Researcher: What surface of the target does this minibinder cover?

Target: MSYQALLEHSNKMLDSVRNGDWDTLIETEVEYVREVERLSYAESGVELSDEQKLQKMTLLHTIMDQDREIRERLIERRAKLEETLLSMQKKQQLEHSYRN

Starting binder: SPRKRKIAKLRRLIRIFEGQIAGLKKEIKKIKRDNPPDDPEANVTVEHLAGSVKTLILIVEVLSLELQINKIKLKKEEEAENGRRRRN

Here is the predicted structure of the unmutated complex.
Amino acid sequence: MSYQALLEHSNKMLDSVRNGDWDTLIETEVEYVREVERLSYAESGVELSDEQKLQKMTLLHTIMDQDREIRERLIERRAKLEETLLSMQKKQQLEHSYRN
Amino acid sequence: SPRKRKIAKLRRLIRIFEGQIAGLKKEIKKIKRDNPPDDPEANVTVEHLAGSVKTLILIVEVLSLELQINKIKLKKEEEAENGRRRRN
Repeated sequence: MSYQALLEHSNKMLDSVRNGDWDTLIETEVEYVREVERLSYAESGVELSDEQKLQKMTLLHTIMDQDREIRERLIERRAKLEETLLSMQKKQQLEHSYRN
Repeated sequence: SPRKRKIAKLRRLIRIFEGQIAGLKKEIKKIKRDNPPDDPEANVTVEHLAGSVKTLILIVEVLSLELQINKIKLKKEEEAENGRRRRN
């Protein structure tokens, strides 16, 4: 069913962030959100069995754990880029002040 | 020339980052508009989308930093190109 497809998207997003493949991460994250919205709409008014509910919750829990790692890696990336940017801005200010 | 090719590459990267940022901001707005926090009893879907919004916001922030870094690189290369023209 569609929850397995969400897990496949989440796996792809996790692989993408681990490899620094921003293009794939962006595309897959947008596709993931649209798939979640589609599933939410499709489940409106549909009664899931207890077994289906358990499978859904297990897959979503796994996905949420992967999402947390994706965010942690993005936070680490953001911090590194902030340091790089600050360093470049300080260098640029010194060059402008000294030369300009 | 190698410098002019680097400038062209940087300009292309900047356009790509700008497009990605603008597109993602549009998607975030759409997600928030389409999924208002009026139904806390639909917790799994709302919790998932809130997490996805957090992730998308982080991606925008990372891309915005990449954009700023590449703009500095571009300015540096453009200044070096202009400086060569004025040395005589």

Modeller: It covers a long helical face of flagellar protein FliT from Pseudidiomarina. The binder's second helix runs from target M57, L60 and M64, past R71, R77 and R78, to L81, L85 and M88. Its first helix lies against the target stretch containing I26 and V33. All structures and binding outcomes here are computed predictions, not assay results.

Researcher: Taking the starting binder as the current lead, tell me whether P40E leaves binding better or worse.

Modeller: Neither; predicted binding looks about equal, so proline stays. Position 40, in the binder's second helix, makes no lasting contact with the target as proline or glutamate. Nearby binder residues lose some packing on target L60 and M64 and gain some on Y32, with no evident net effect.

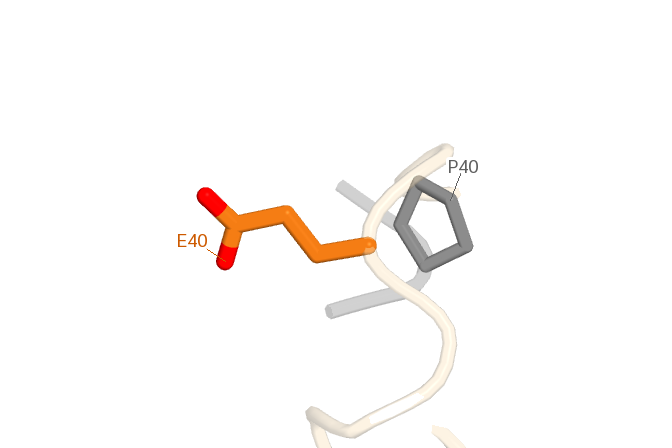
P40E is shown with the old side chain gray and the new one orange; target residues, blue in close-ups, are too distant to appear here. Dashes in these pictures mark polar contacts in a single prediction; only those that persist from model to model count as bonds in the text.

Researcher: How should the K76R mutant rank against the current lead?

Modeller: Level with it in predicted binding, so lysine stays. Far along the second helix, binder K76 sits near the similarly charged target K91. Arginine hydrogen-bonds to the backbone of target M88, but a bond at the rim may gain little over one to water.

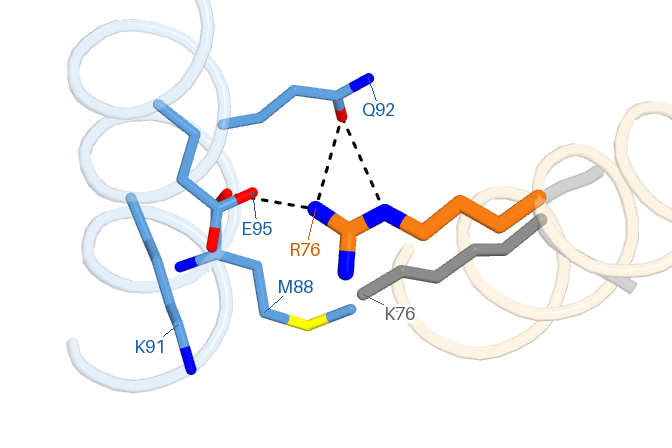
K76R is shown with target M88, K91, Q92 and E95.

Researcher: Comment on whether L65I favours or disfavours binding.

Modeller: It does neither in the predictions and is not kept. Leucine at this second-helix position rests against target R78, L81 and E82. Isoleucine exchanges the R78 contact for L85, which suggests that either hydrophobic shape covers this patch adequately.

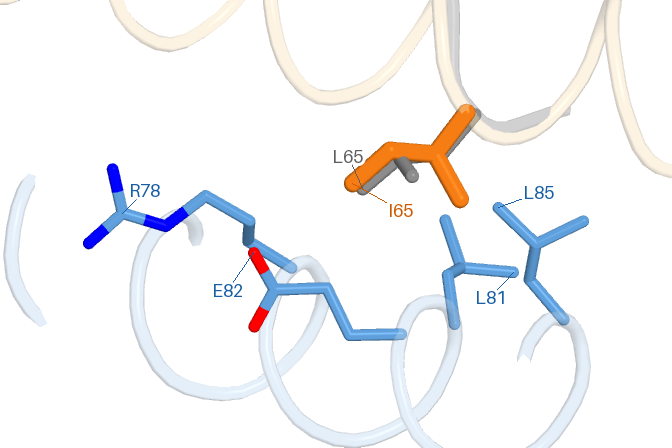
L65I is shown with target R78, L81, E82 and L85.

Researcher: Is the effect of H48F on affinity positive, negative or null?

Modeller: Null, as modelled, so the current lead stands. Binder H48, in the second helix, hydrogen-bonds to target Y32 and nestles against L60, I63 and M64. Phenylalanine loses the bond and I63 but reaches target V36. A more hydrophobic ring may roughly repay the lost polar interaction.

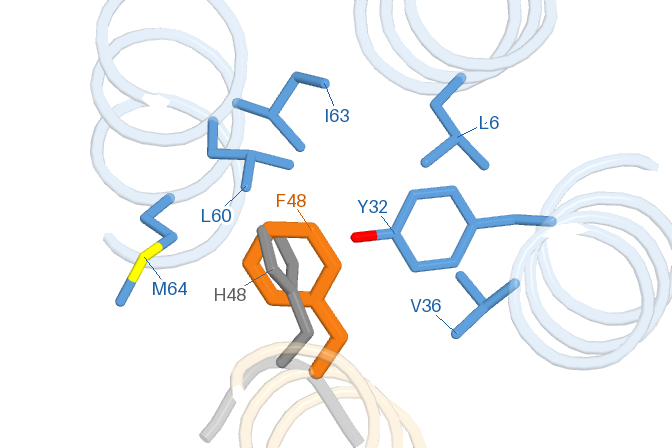
H48F is shown with target Y32, V36, L60, I63 and M64.

Researcher: Could H48M strengthen binding?

Modeller: Yes, it is predicted to, and this mutant becomes the current lead. Methionine touches target V36 and L60, giving up histidine's contacts with Y32, I63 and M64. Its flexible, nonpolar chain may settle more comfortably here than a ring, though the contacts alone do not explain the gain.

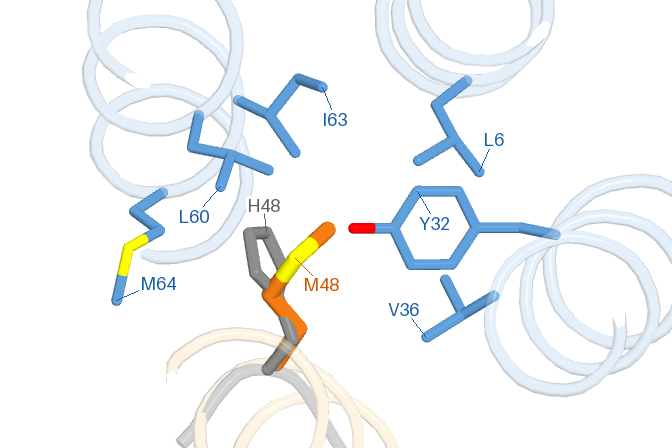
H48M is shown with target Y32, V36, L60, I63 and M64.

Researcher: Tell me whether V44R+M48I binds better or worse than the current lead.

Modeller: Better, by prediction, and both substitutions carry forward. In the second helix, binder V44 touches target L60, whereas R44 lies against M57. A turn away, binder I48 keeps target L60 and trades V36 for M64. The first helix changes partners too: binder L13 and F17 gain target I26, with F17 also reaching E29, while binder L24 leaves target I26 and binder E27 loses its salt bridge to target R34. Arginine's long stem may suit the hydrophobic patch, but this mutant alone cannot apportion the credit.

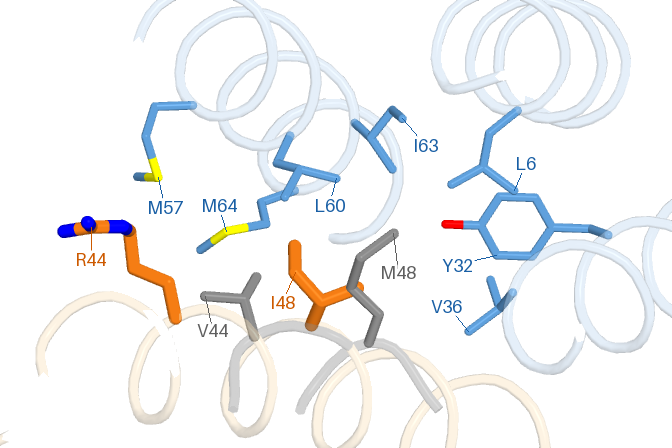
V44R+M48I is shown with target V36, M57, L60 and M64.

Researcher: Where does L63F rank against the current lead?

Modeller: Below it in predicted binding, so leucine stays. Both side chains reach from the second helix to target I26. With phenylalanine, however, binder E61 loses packing on target R78, and binder V62 on target L81. The bulky ring may disturb how the neighbouring stretch of helix sits.

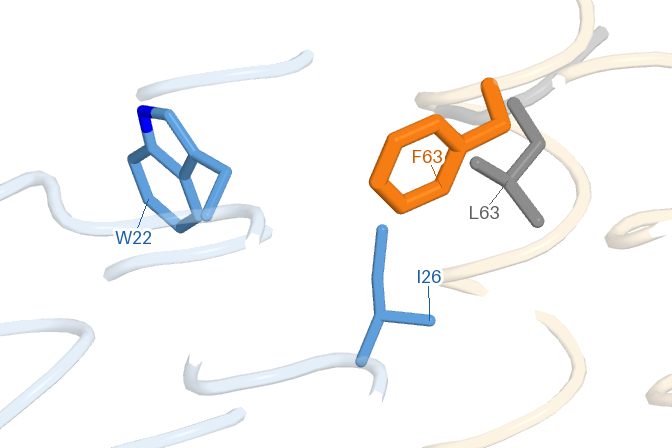
L63F is shown with target W22 and I26.

Researcher: Does L56K favour or disfavour binding?

Modeller: It disfavours binding in the model and is dropped. Binder L56, midway along the second helix, lies against target E29 and V33. Lysine keeps both and adds a salt bridge to E29 and a hydrogen bond to its backbone. Stripping water from a charge at a site suited to leucine probably costs more than these bonds return.

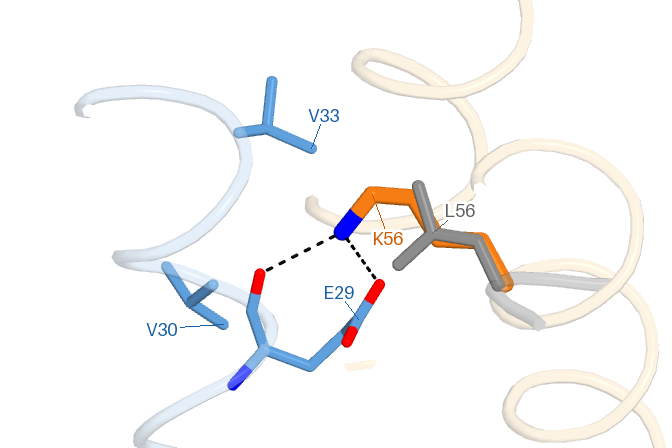
L56K is shown with target E29, V30 and V33.

Researcher: Is the effect of I48H on affinity positive, negative or null?

Modeller: Positive, as computed, giving a current lead with R44 and the original H48. Histidine keeps isoleucine's contacts with target L60 and M64, adds V36 and restores the hydrogen bond to Y32. Binder R44 also gains a hydrogen bond to the backbone of target M57, while binder E27 and E41 gain packing on target S40 and K56, respectively. Histidine's combination of packing and polar bonding may help, but apparently depends on context, since methionine ranks above it when position 44 is valine.

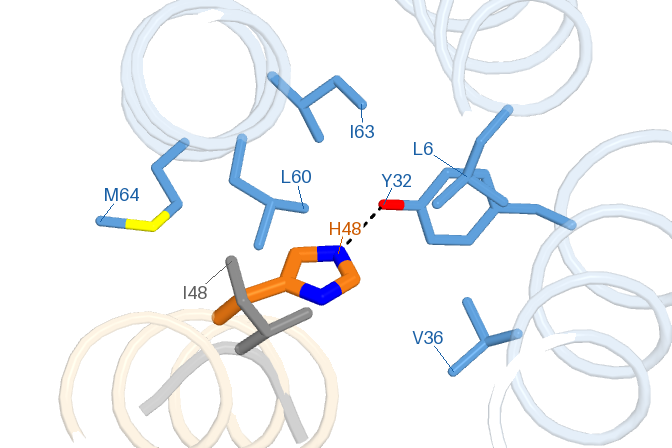
I48H is shown with target Y32, V36, L60 and M64.

Researcher: Could E47P strengthen binding?

Modeller: No, it is predicted to weaken binding greatly, so glutamate stays. Binder E47 leans on target M64, whereas proline has no stable partner. Proline also lacks the backbone amide hydrogen that a helix uses, so it probably distorts the second helix between binder R44 and H48. The changes spread: despite a few new contacts elsewhere, binder L13 and F17 lose target I26, and binder I16 loses target V30.

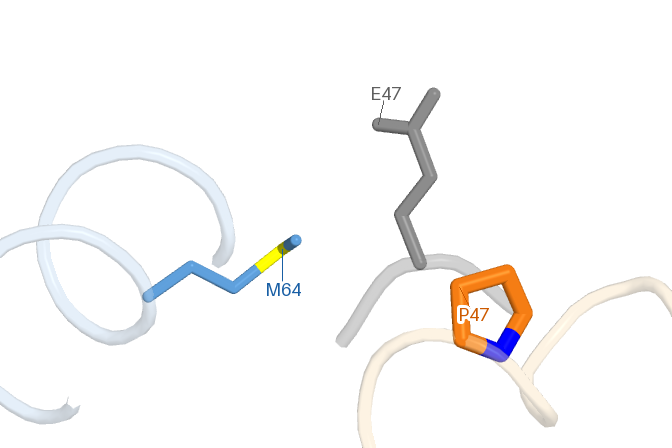
E47P is shown with target M64.

Researcher: Does E27N leave binding better or worse?

Modeller: Neither; predicted binding is about equal, and the current lead stands. Binder E27, in the first helix, both touches and hydrogen-bonds to target S40. The shorter, neutral asparagine retains only the bond, suggesting that the charge and extra packing matter little.

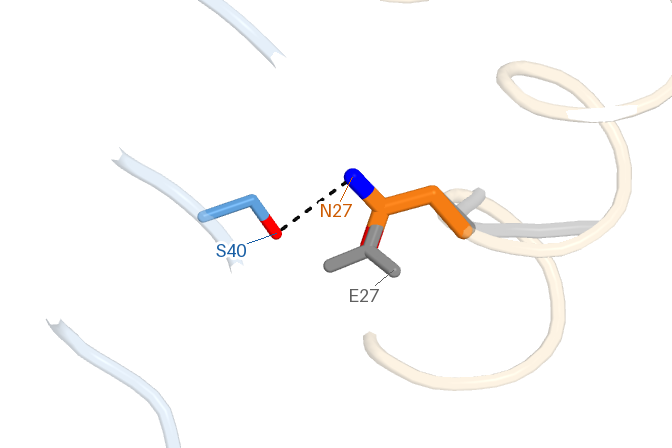
E27N is shown with target S40.

Researcher: How should L63Q rank against the current lead?

Modeller: Level with it in the predictions, so it is not adopted. Glutamine lies against target I26 as leucine does. Since a flexible polar chain is tolerated and phenylalanine is disfavoured, size and shape seem to matter more here than hydrophobicity.

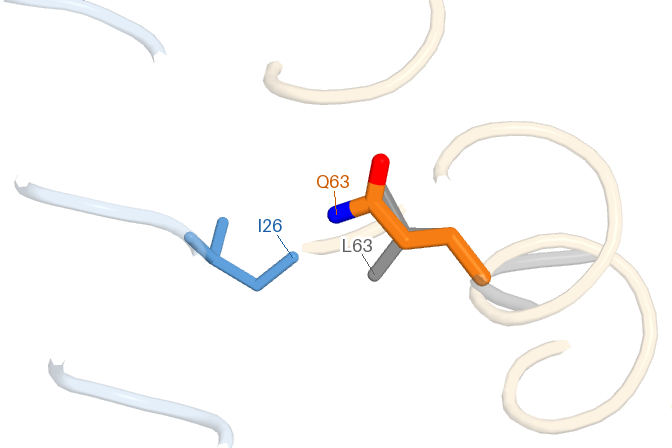
L63Q is shown with target I26.

Researcher: Comment on whether K73D favours or disfavours binding.

Modeller: It is predicted to do neither, and lysine remains. Binder K73, late in the second helix, rests on target M88, which the shorter aspartate only grazes. That contact appears dispensable, even with the charge reversed.

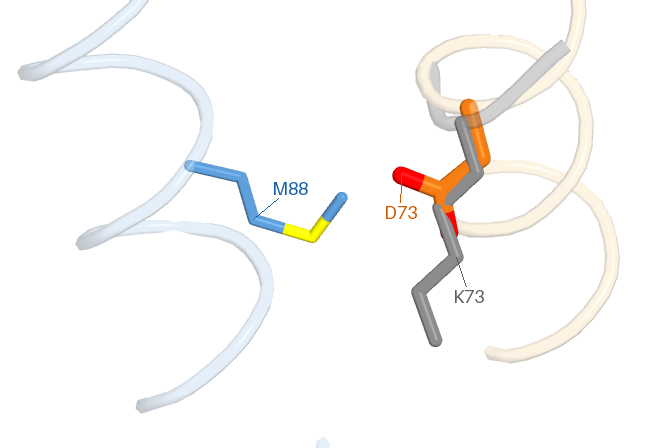
K73D is shown with target M88.

Researcher: Is the effect of E79K on affinity positive, negative or null?

Modeller: Null, by prediction, so it is not kept. Binder E79, toward the end of the second helix, hardly reaches target R99. Lysine puts a like charge near that arginine, but water probably screens the repulsion at such a peripheral site.

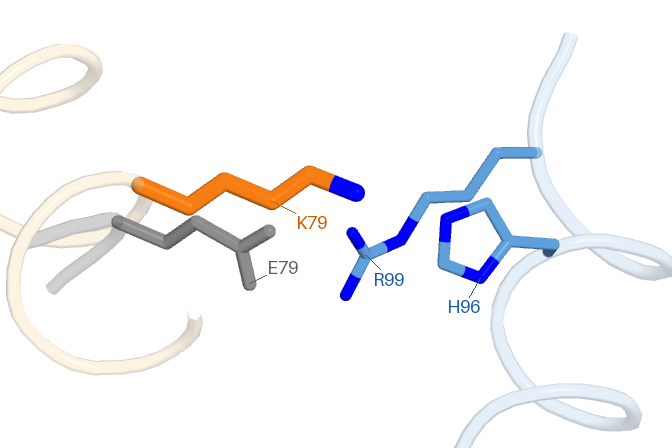
E79K is shown with target H96 and R99.

Researcher: Could T55E boost binding?

Modeller: No, binding is expected to stay level, and threonine remains. Binder T55, central in the second helix, hydrogen-bonds to target D67 and R71 and touches R71. Glutamate loses those bonds and brings its charge near target E29 and D67, yet packs against E29, I70 and R71. Broader packing may offset the poorer polar match.

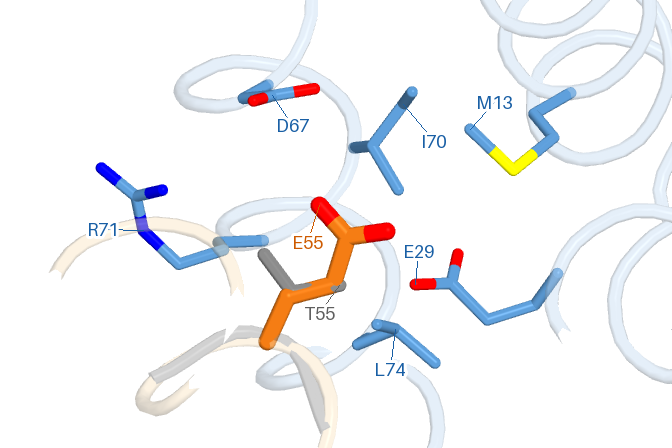
T55E is shown with target E29, D67, I70 and R71.

Researcher: Tell me whether E27Q leaves binding better or worse.

Modeller: Neither; modelled binding looks about equal, so glutamate stays. Glutamine loses the hydrogen bond to target S40 and only brushes V36, E37 and S40. Together with E27N, this suggests that even the bond contributes little.

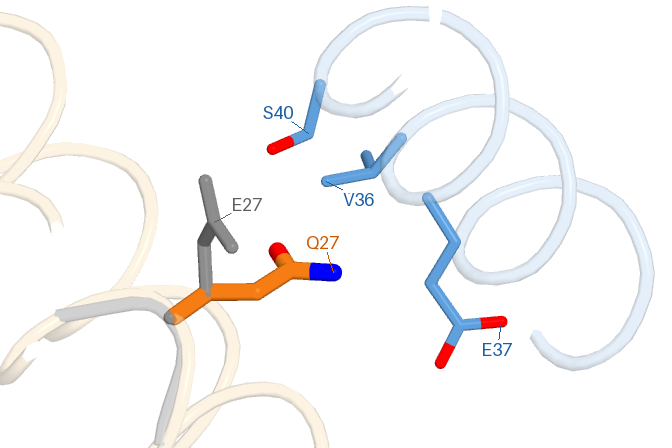
E27Q is shown with target V36, E37 and S40.

Researcher: Which design is best overall?

Modeller: The current lead, with R44 and H48: SPRKRKIAKLRRLIRIFEGQIAGLKKEIKKIKRDNPPDDPEANRTVEHLAGSVKTLILIVEVLSLELQINKIKLKKEEEAENGRRRRN

Its predicted binding is far better than the starting binder's, and its interface is modelled with confidence. Because position 48 returns to histidine, V44R is the only net substitution, so this comparison does isolate its benefit.

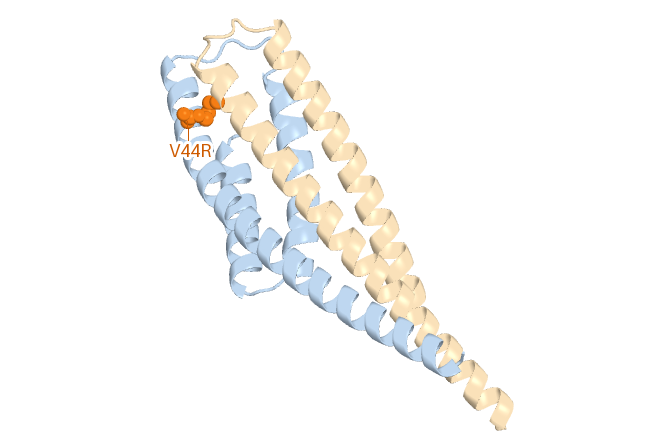
The final complex is shown with the target pale blue, the binder pale orange and the V44R side chain as orange spheres.

Researcher: What does this target want from a binder?

Modeller: The predictions favour an unbroken second helix with arginine at binder position 44, where it finally spans target M57, L60 and M64 and hydrogen-bonds to the M57 backbone. A long stem with a polar tip seems to suit that patch. Beside it, they favour histidine over isoleucine at 48, bonding to target Y32; methionine alongside R44 remains untested.

The rest of the modelled interface rests on hydrophobic binder residues L56, L58, I59, V62, L65 and I69, with first-helix L13, I16 and F17 covering target I26 and V30. Binder E61 and E66 form salt bridges with target R78 and R77, respectively. Most of these positions are never substituted, so their importance is inferred from contacts.

The predictions disfavour proline at binder position 47 most strongly, and also lysine at 56 and a bulky phenylalanine at 63. Binder positions 27, 40, 55, 65, 73, 76 and 79 tolerate the substitutions tried without a predicted gain, so an added hydrogen bond or packing contact is not enough in itself to expect tighter binding.